# Designing a minibinder against the FAD assembly factor SdhE

Target, FAD assembly factor SdhE from Hyphomicrobiales (possibly one domain of it): MQEQGDKKQQDNTAAAERRKRLVFRAWHRGIREMDLLLGCYADKHINTLDEEQLQALEHIMSYEDSDLLCFFMGEIAIPANIDHKLFHDILACRQRAE

Starting design, an 83-residue minibinder: MAERIRELRRLLNPNPEERLSEAELREFARRAGYEDELYRLMRKIENETISEEEARRFLRIFRGNFVLFIEFKREVLRRRRAQ

Predicted starting complex, target first:
């Protein structure tokens, strides 16, 4: 019982650290407008995302700001390997946060 | 300063092939509630004549209107592609 509890606690701690790093990265991209867009989404949702959603968010955040701007503005088609629902949820979240 | 201006230009037109026209920039500025001032600032970004003080003013205005700009840009591009 103690070993399984310790493993779950250790896994939860590592997952919490991963989520904290993602929130930090979202707020510190360098372009204030992108920080606000991604950071607001991360602040609100990071703790409710499951593993697949976290991987999808990490993938989106792996792009340079210039590429993300093109995607958000519709100037370049969103790549198929970007989760389109997550991508649009990020944009919608900033509108509601006001 | 040259790098900052390039970042601002990318913010307005990440793909140079999809630049907004002067009329489209003016329309966005009008929707944001700053028609003449914001339009002038955006023109100075594109012409690379914007001062540091003007860039700070632009970013203050643009920050509150960034999502509006994204939606406006998408609207413009949808119209172009539907024609």
């Amino acid at each position: 019982m103690q070993e399984q509890g310790d493993k779950k606690q250790q896994d939860n701690t590592a997952a919490a650290e991963r989520r904290k790093r993602l929130v930090f990265r979202a707020w510190h991209r360098g372009i204030r407008e992108m920080d606000l867009l991604l950071g607001c989404y991360a602040d609100k949702h990071i703790n409710t995302l499951d593993e697949e959603q976290l991987q999808a968010l990490e993938h989106i955040m792996s792009y340079e700001d210039s590429d993300l701007l093109c995607f958000f503005m519709g100037e370049i088609a969103i790549p198929a390997n970007i989760d389109h629902k997550l991508f649009h949820d990020i944009l919608a979240c900033r509108q509601r946060a006001e | 300063m040259a790098e900052r201006i390039r970042e601002l230009r990318r913010l307005l037109n990440p793909n140079p092939e999809e630049r907004l026209s002067e009329a489209e920039l003016r329309e966005f500025a009008r929707r944001a509630g700053y028609e003449d001032e914001l339009y002038r600032l955006m023109r100075k970004i594109e012409n690379e004549t914007i001062s540091e003080e003007e860039a700070r003013r632009f970013l203050r205005i643009f920050r509150g209107n960034f999502v509006l700009f994204i939606e406006f840009k998408r609207e413009v591009l949808r119209r172009r592609r539907a024609q």

Everything said here about structure and binding comes from computational prediction, not from measurement.

## Helix 4 and the start of helix 1

What happens when the starting design, the first parent sequence, takes L11F + E71Y + R74T, one edit in helix 1 and two in helix 4?

The modelled interface deteriorates, and the parent sequence stays as it is. In the parent, the binder's L11 rests against the target's L69, E71 hydrogen-bonds to Q95, and R74 uses its side chain to hydrogen-bond to the backbone of F72 while lying along M73. The mutant has no reliably placed interface, so its new contacts can't be read. Tyrosine and threonine both give up a charged group that was bonding to the target, which may contribute, but the three edits can't be separated.

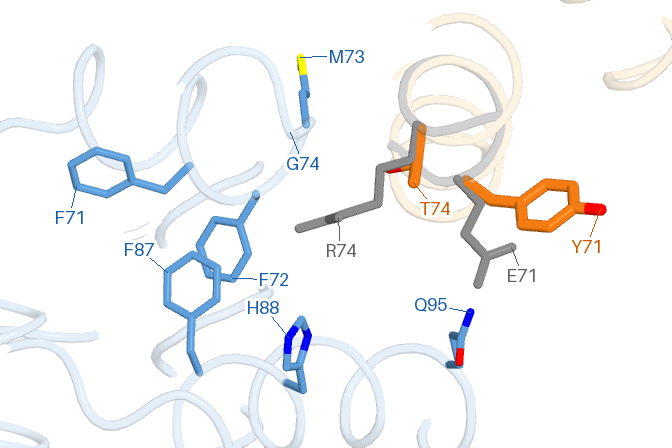
Close-up of R74T and E71Y laid onto the earlier design's pose, with old side chains gray, new ones orange and target residues, including F72, M73 and Q95, blue. These views use one predicted model apiece and draw its polar contacts as dashes; a bond that most other predictions lack is treated as absent in the text.

Does one extra methylene group matter in helix 4, where V67I swaps one branched aliphatic side chain for a slightly larger one?

This mutant is predicted to bind more weakly than the parent sequence, which is kept. V67 sits against the target's R94 and Q95. With I67, the model no longer settles on a dependable arrangement. The chemistry is nearly unchanged, and the contacts offer no explanation for the drop.

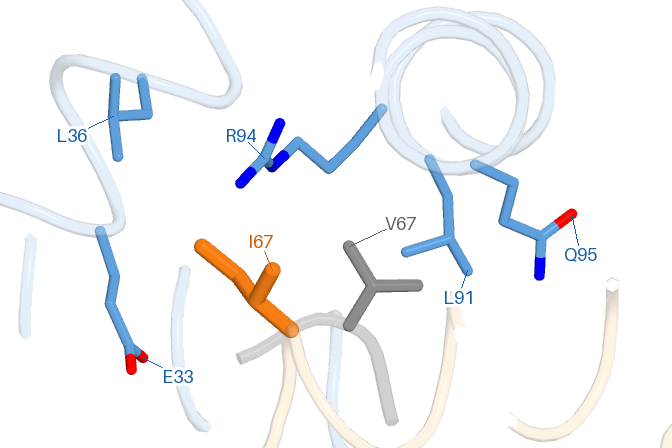
Close-up of V67I, with the target's E33, L36, L91, R94 and Q95 drawn.

What if a charged residue in helix 1 becomes a greasy one, through R10I?

The modelled interaction gets weaker, so R10 remains. In the parent sequence R10 makes only slight contact with the target's S66 and L69, so there is little to lose directly. The mutant's position on the target is uncertain, and nothing in the contacts accounts for the result.

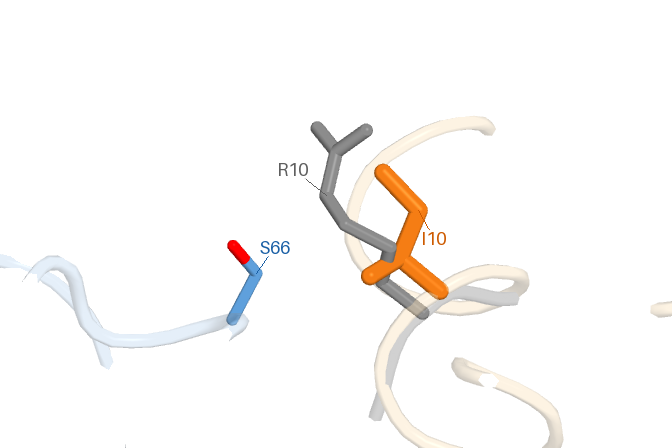
Close-up of R10I laid onto the earlier design's pose, with the target's S66 drawn.

What do E18L, V67I and L77V do together, one in the loop after helix 1 and two in helix 4?

The modelled interface improves by a wide margin, and all three edits are carried forward into a new parent sequence. L18 lies against the target's E75, as E18 did. I67 keeps R94 and Q95 and adds L91 and E98. V77 keeps E75 and adds G74, while R81 loses its hydrogen bond to the backbone of G74. Replacing E18 removes a negative charge beside the negative E75, a plausible help. Still, the gain belongs to the trio: V67I alone did not deliver it, and the other two are not tested singly.

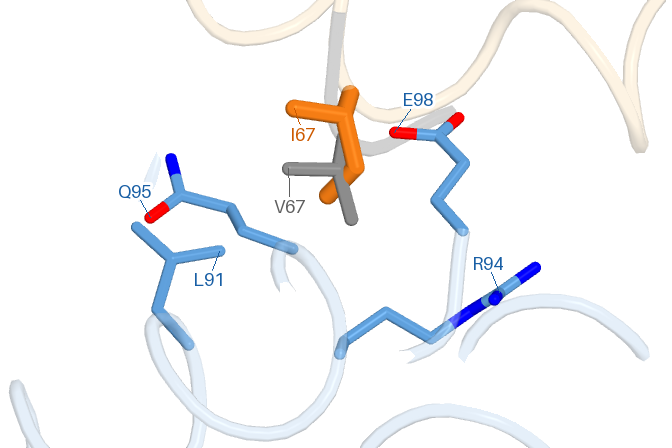
Close-up of V67I, with the target's L91, R94, Q95 and E98 drawn.

## The helix 1 face and the end of helix 4

How does the new parent sequence respond to L11N + F62M + R81I, spread over helix 1 and both ends of the helix 4 contact surface?

It is predicted to bind much more weakly, and none of the edits is kept. Before the change, L11 sits against the target's E33 and L69, F62 covers E33, and R81 lightly meets G74 and E75. Afterwards no trustworthy interface remains to inspect. Asparagine is polar where leucine met the nonpolar L69, which may be part of the problem, though the blame can't be divided.

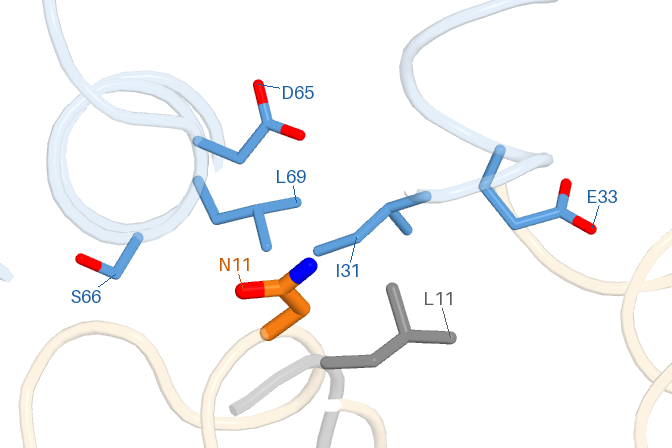
Close-up of L11N laid onto the earlier design's pose, with the target's I31, E33, D65, S66 and L69 drawn.

Can a glutamate near the start of helix 1 be trimmed to a methyl group, as in E7A?

The modelled interaction gets weaker, and E7 stays. The parent's E7 only grazes the target's G30 and I31, and A7 has no lasting contact with the target at all. Alanine is probably too short to reach, so even this marginal touch seems worth something in the model.

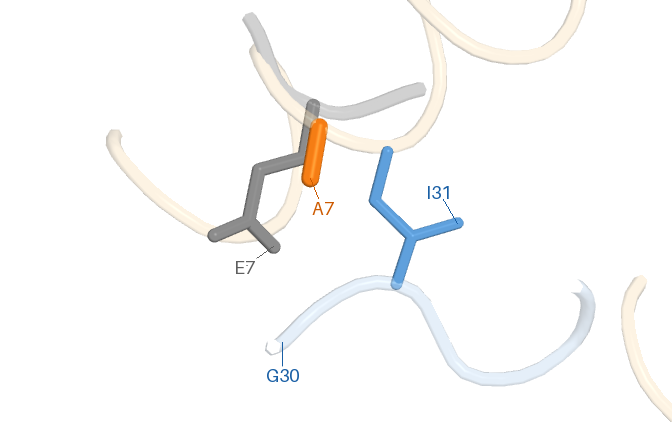
Close-up of E7A, with the target's G30 and I31 drawn.

And if the helix 1 leucine becomes a positively charged lysine, through L11K alone?

The modelled interface deteriorates severely, leaving the parent sequence in place. L11 touches both a charged target residue, E33, and a nonpolar one, L69. Lysine could in principle be attracted to E33, yet the mutant's interface can't be placed with any assurance. A likely reason is that a charged group is a poor partner for L69. Because this edit stands alone, the loss can be assigned to position 11.

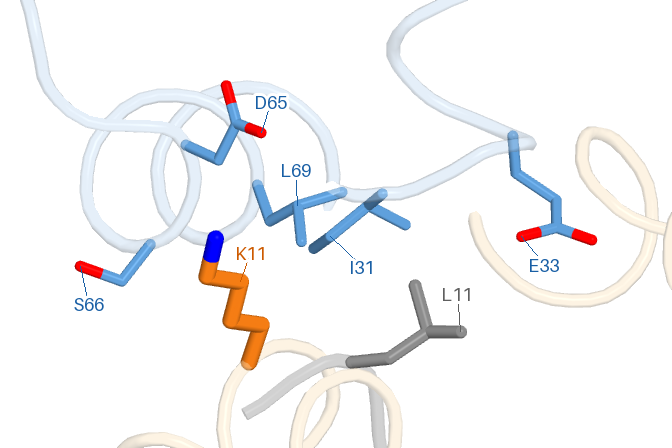
Close-up of L11K, with the target's I31, E33, D65, S66 and L69 drawn.

What follows from F69V + V77L + R81V, all in helix 4, where V77L restores the starting design's residue?

A large predicted loss of binding follows, and the parent sequence is unchanged. There, F69 covers the target's M73, V77 lies against G74 and E75, and R81 brushes the same two residues. The mutant's contacts are too uncertain to compare. Valine offers much less surface to M73 than phenylalanine does, which could matter, but the three edits arrive together and none can be singled out.

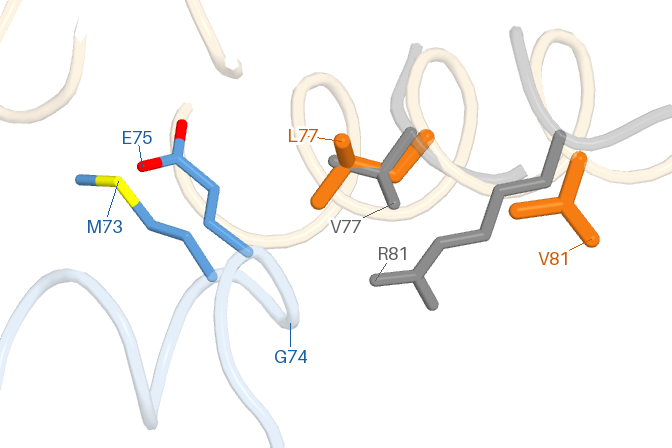
Close-up of V77L and R81V laid onto the earlier design's pose, with the target's M73, G74 and E75 drawn.

## The R94–Q95 edge and the loop proline

What does the interface look like with E7N in helix 1 and I67A + E71Y in helix 4?

Far worse, according to the model, so the parent sequence carries on. I67 reaches the target's L91, R94, Q95 and E98, whereas A67 keeps only R94. Y71 exchanges a faint touch on Q95 for contact with L91, and N7 holds nothing steadily where E7 had grazed G30 and I31. The small alanine probably leaves much of this edge uncovered, although the other two edits may share in the loss.

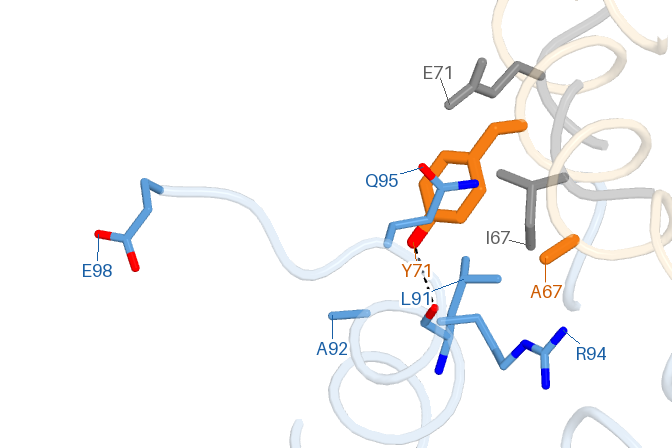
Close-up of I67A and E71Y, with the target's L91, A92, R94, Q95 and E98 drawn.

Would a small polar residue serve in the loop after helix 1, where P14T replaces a proline?

The mutant is predicted to bind far more weakly, and P14 is retained. The proline nestles among the target's S66, L69, C70 and M73. T14 keeps only L69 from that group and gains a hydrogen bond to E75. Elsewhere, R81 gains a hydrogen bond to the backbone of G74, while V77 loses its contact with that glycine. Two new hydrogen bonds do not make up the difference; the lost nonpolar contact is the likelier cause.

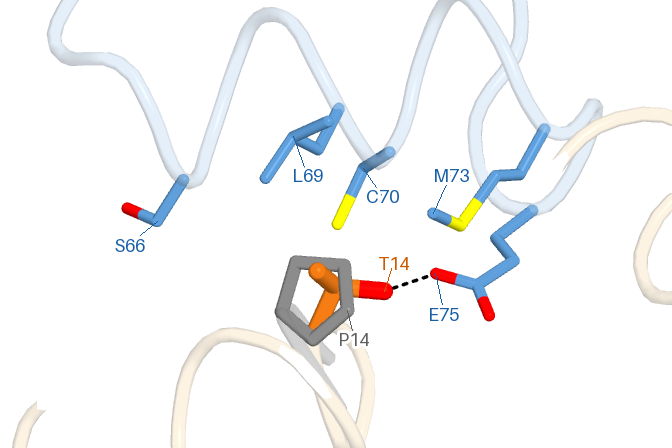
Close-up of P14T, with the target's S66, L69, C70, M73 and E75 drawn.

Could position 67 in helix 4 take a long, charged side chain instead, as in I67K?

The modelled interaction gets much weaker, and I67 is kept. The isoleucine's broad contact with L91, R94, Q95 and E98 gives way to hydrogen bonds from the lysine side chain to the backbone of the target's L91 and C93. New hydrogen bonds again accompany a worse prediction. Lysine's positive charge near the target's R94 may be one reason.

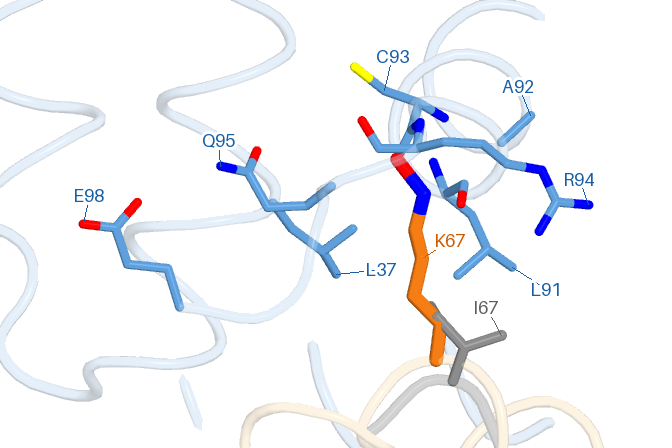
Close-up of I67K, with the target's L91, C93, R94, Q95 and E98 among the residues drawn.

What if the changes are gentler: R10K + L11M in helix 1 and I67V in helix 4?

The modelled interface holds roughly level, with no clear gain, so the parent sequence remains the reference. K10 still makes slight contact with L69 but not S66. M11 keeps E33 and L69 and adds I31. V67 keeps R94, Q95 and E98 but gives up L91, and R81 gains a hydrogen bond to the backbone of G74. Each edit preserves the broad character of its side chain, which fits the small overall effect, though gains and losses could also be cancelling.

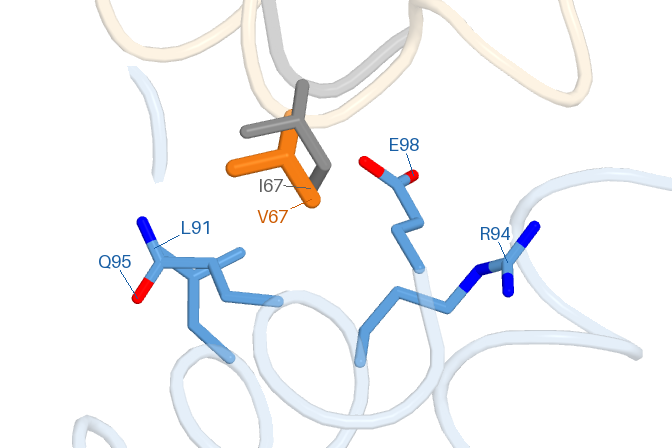
Close-up of I67V, with the target's L91, R94, Q95 and E98 drawn.

## The M73 and E75 surface

How does the design fare with R10K in helix 1 and N65V + F69A in helix 4?

Its modelled interface deteriorates greatly, and the edits are dropped. In the parent sequence R10 and N65 have only light contact, with S66 and L69 and with E98 respectively, while F69 sits squarely against the target's M73. No firm contacts can be read from the mutant. Removing the phenylalanine ring takes away the most surface, so F69A is a reasonable suspect, but not a proven one.

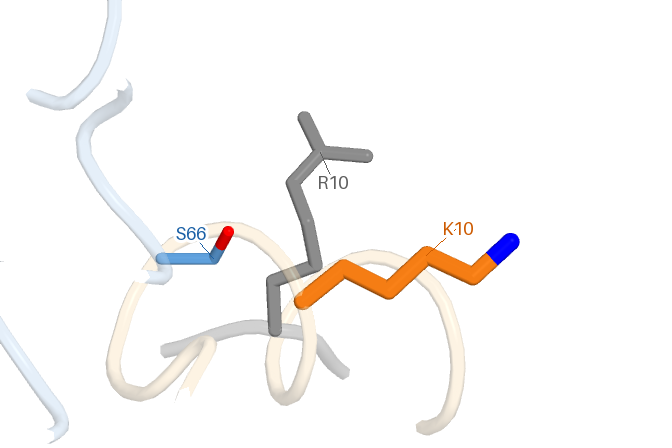
Close-up of R10K laid onto the earlier design's pose, with the target's S66 drawn.

Does a large aromatic side chain suit the site in helix 4 where R74W replaces an arginine?

The prediction is a much weaker binder, and R74 stays. Yet W74 retains the side-chain hydrogen bond to the backbone of F72 and the contact with M73, and even adds G74, while the binder's K73 gains contact with E75. The contacts therefore don't explain the loss. What is certain is that tryptophan lacks arginine's positive charge.

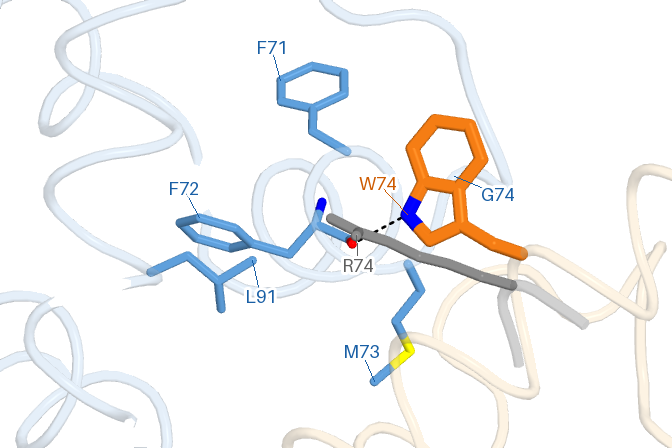
Close-up of R74W, with the target's F71, F72, M73, G74 and L91 drawn.

Is leucine's full length needed in the loop after helix 1, or will the shorter L18V do?

The mutant is predicted to bind more weakly, and L18 is kept. Both side chains lie against the target's E75, so the list of contacts is the same before and after. Valine is smaller and may simply cover less of E75.

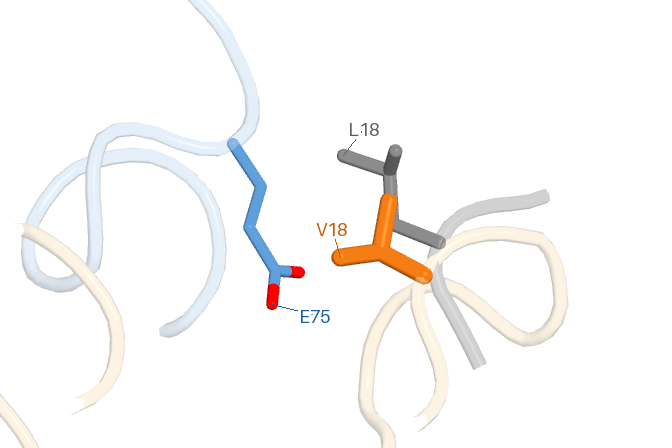
Close-up of L18V, with the target's E75 drawn.

What becomes of this surface under N15L in the loop and I70T + K73Y in helix 4?

The modelled interaction becomes far weaker, and the parent sequence is retained. There, N15 lies against E75 and hydrogen-bonds to it through its own backbone, I70 covers the target's F72, M73 and L91, and K73 pairs its positive charge with E75 while resting on M73. The mutant's interface is unresolved. Tyrosine can't replace that salt bridge, a probable cost, but the separate contributions are unknown.

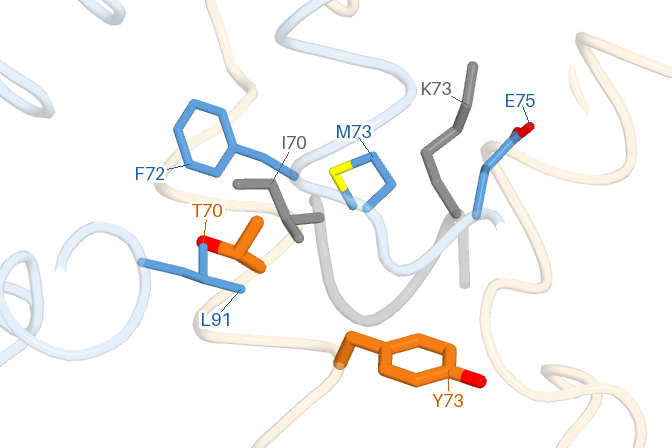
Close-up of I70T and K73Y, with the target's F72, M73, E75 and L91 drawn.

## Helix 1 beside I31 and L69

Can the design absorb L11Y in helix 1 along with R63K + V77G in helix 4?

It is predicted to bind far more weakly, so nothing changes in the parent sequence. L11 had met E33 and L69, R63 had lain along the target's L36, and V77 had touched G74 and E75. No dependable contacts replace them. Glycine has no side chain to offer G74 and E75, which may hurt, but three simultaneous edits hide the main cause.

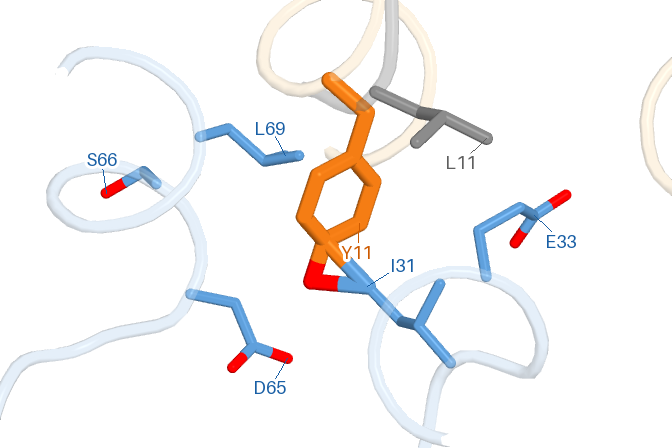
Close-up of L11Y, with the target's I31, E33, D65, S66 and L69 drawn.

What does R10I do in helix 1 now that the parent sequence carries L18, I67 and V77?

The modelled interface improves by a large step, and R10I is carried forward. R10 had brushed S66 and L69; I10 now sits firmly against the target's I31 and S66. L11 also gains I31, while N15 no longer rests against E75. Nonpolar isoleucine suits I31 better than a charged arginine would, a fair inference. The same edit failed in the starting design, so its benefit appears to depend on the surrounding sequence, for reasons the contacts don't show.

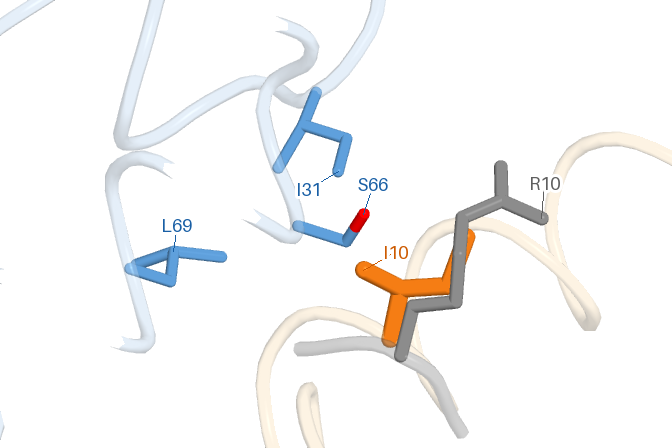
Close-up of R10I, with the target's I31, S66 and L69 drawn.

## The assembled design

The best design overall is this last mutant, which carries R10I + E18L + V67I + L77V and is predicted to bind far more tightly than the starting design: MAERIRELRILLNPNPELRLSEAELREFARRAGYEDELYRLMRKIENETISEEEARRFLRIFRGNFILFIEFKREVVRRRRAQ

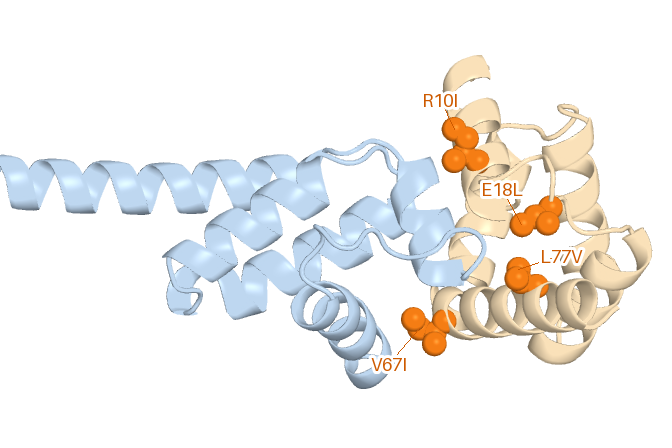
The whole final complex, with the target pale blue, the binder pale orange and the side chains that differ from the start shown as orange spheres.

## What this target wants from a binder

The predictions favor a nonpolar helix 1 face against the target's I31 and L69. Position 11 suits leucine, and methionine seems tolerable; lysine alone is badly disfavored. Isoleucine at 10 helps in the later sequence, not in the original one. E7 is worth keeping despite its modest contact. In the loop, P14 fills the space among S66, L69, C70 and M73 better than threonine, and leucine at 18 covers E75 better than valine.

Along helix 4, position 67 favors a branched aliphatic residue: lysine fails alone, alanine fails in company, and valine appears close to isoleucine. F62 and F66 cover E33, while F69 and I70 cover M73; every mutant that shrinks F69 or makes I70 polar does poorly, always alongside other edits. K73 offers a positive charge to E75, and R74 a side-chain hydrogen bond to the backbone of F72, though keeping that bond does not rescue tryptophan. V77 fits beside G74 and E75, and R81 bonds to their backbone in the final model.

The edits to avoid are those that put charge or small polar groups where nonpolar contact is needed. A new hydrogen bond is not enough to repay lost packing here, and an edit that fails in one sequence may deserve another try in a better one.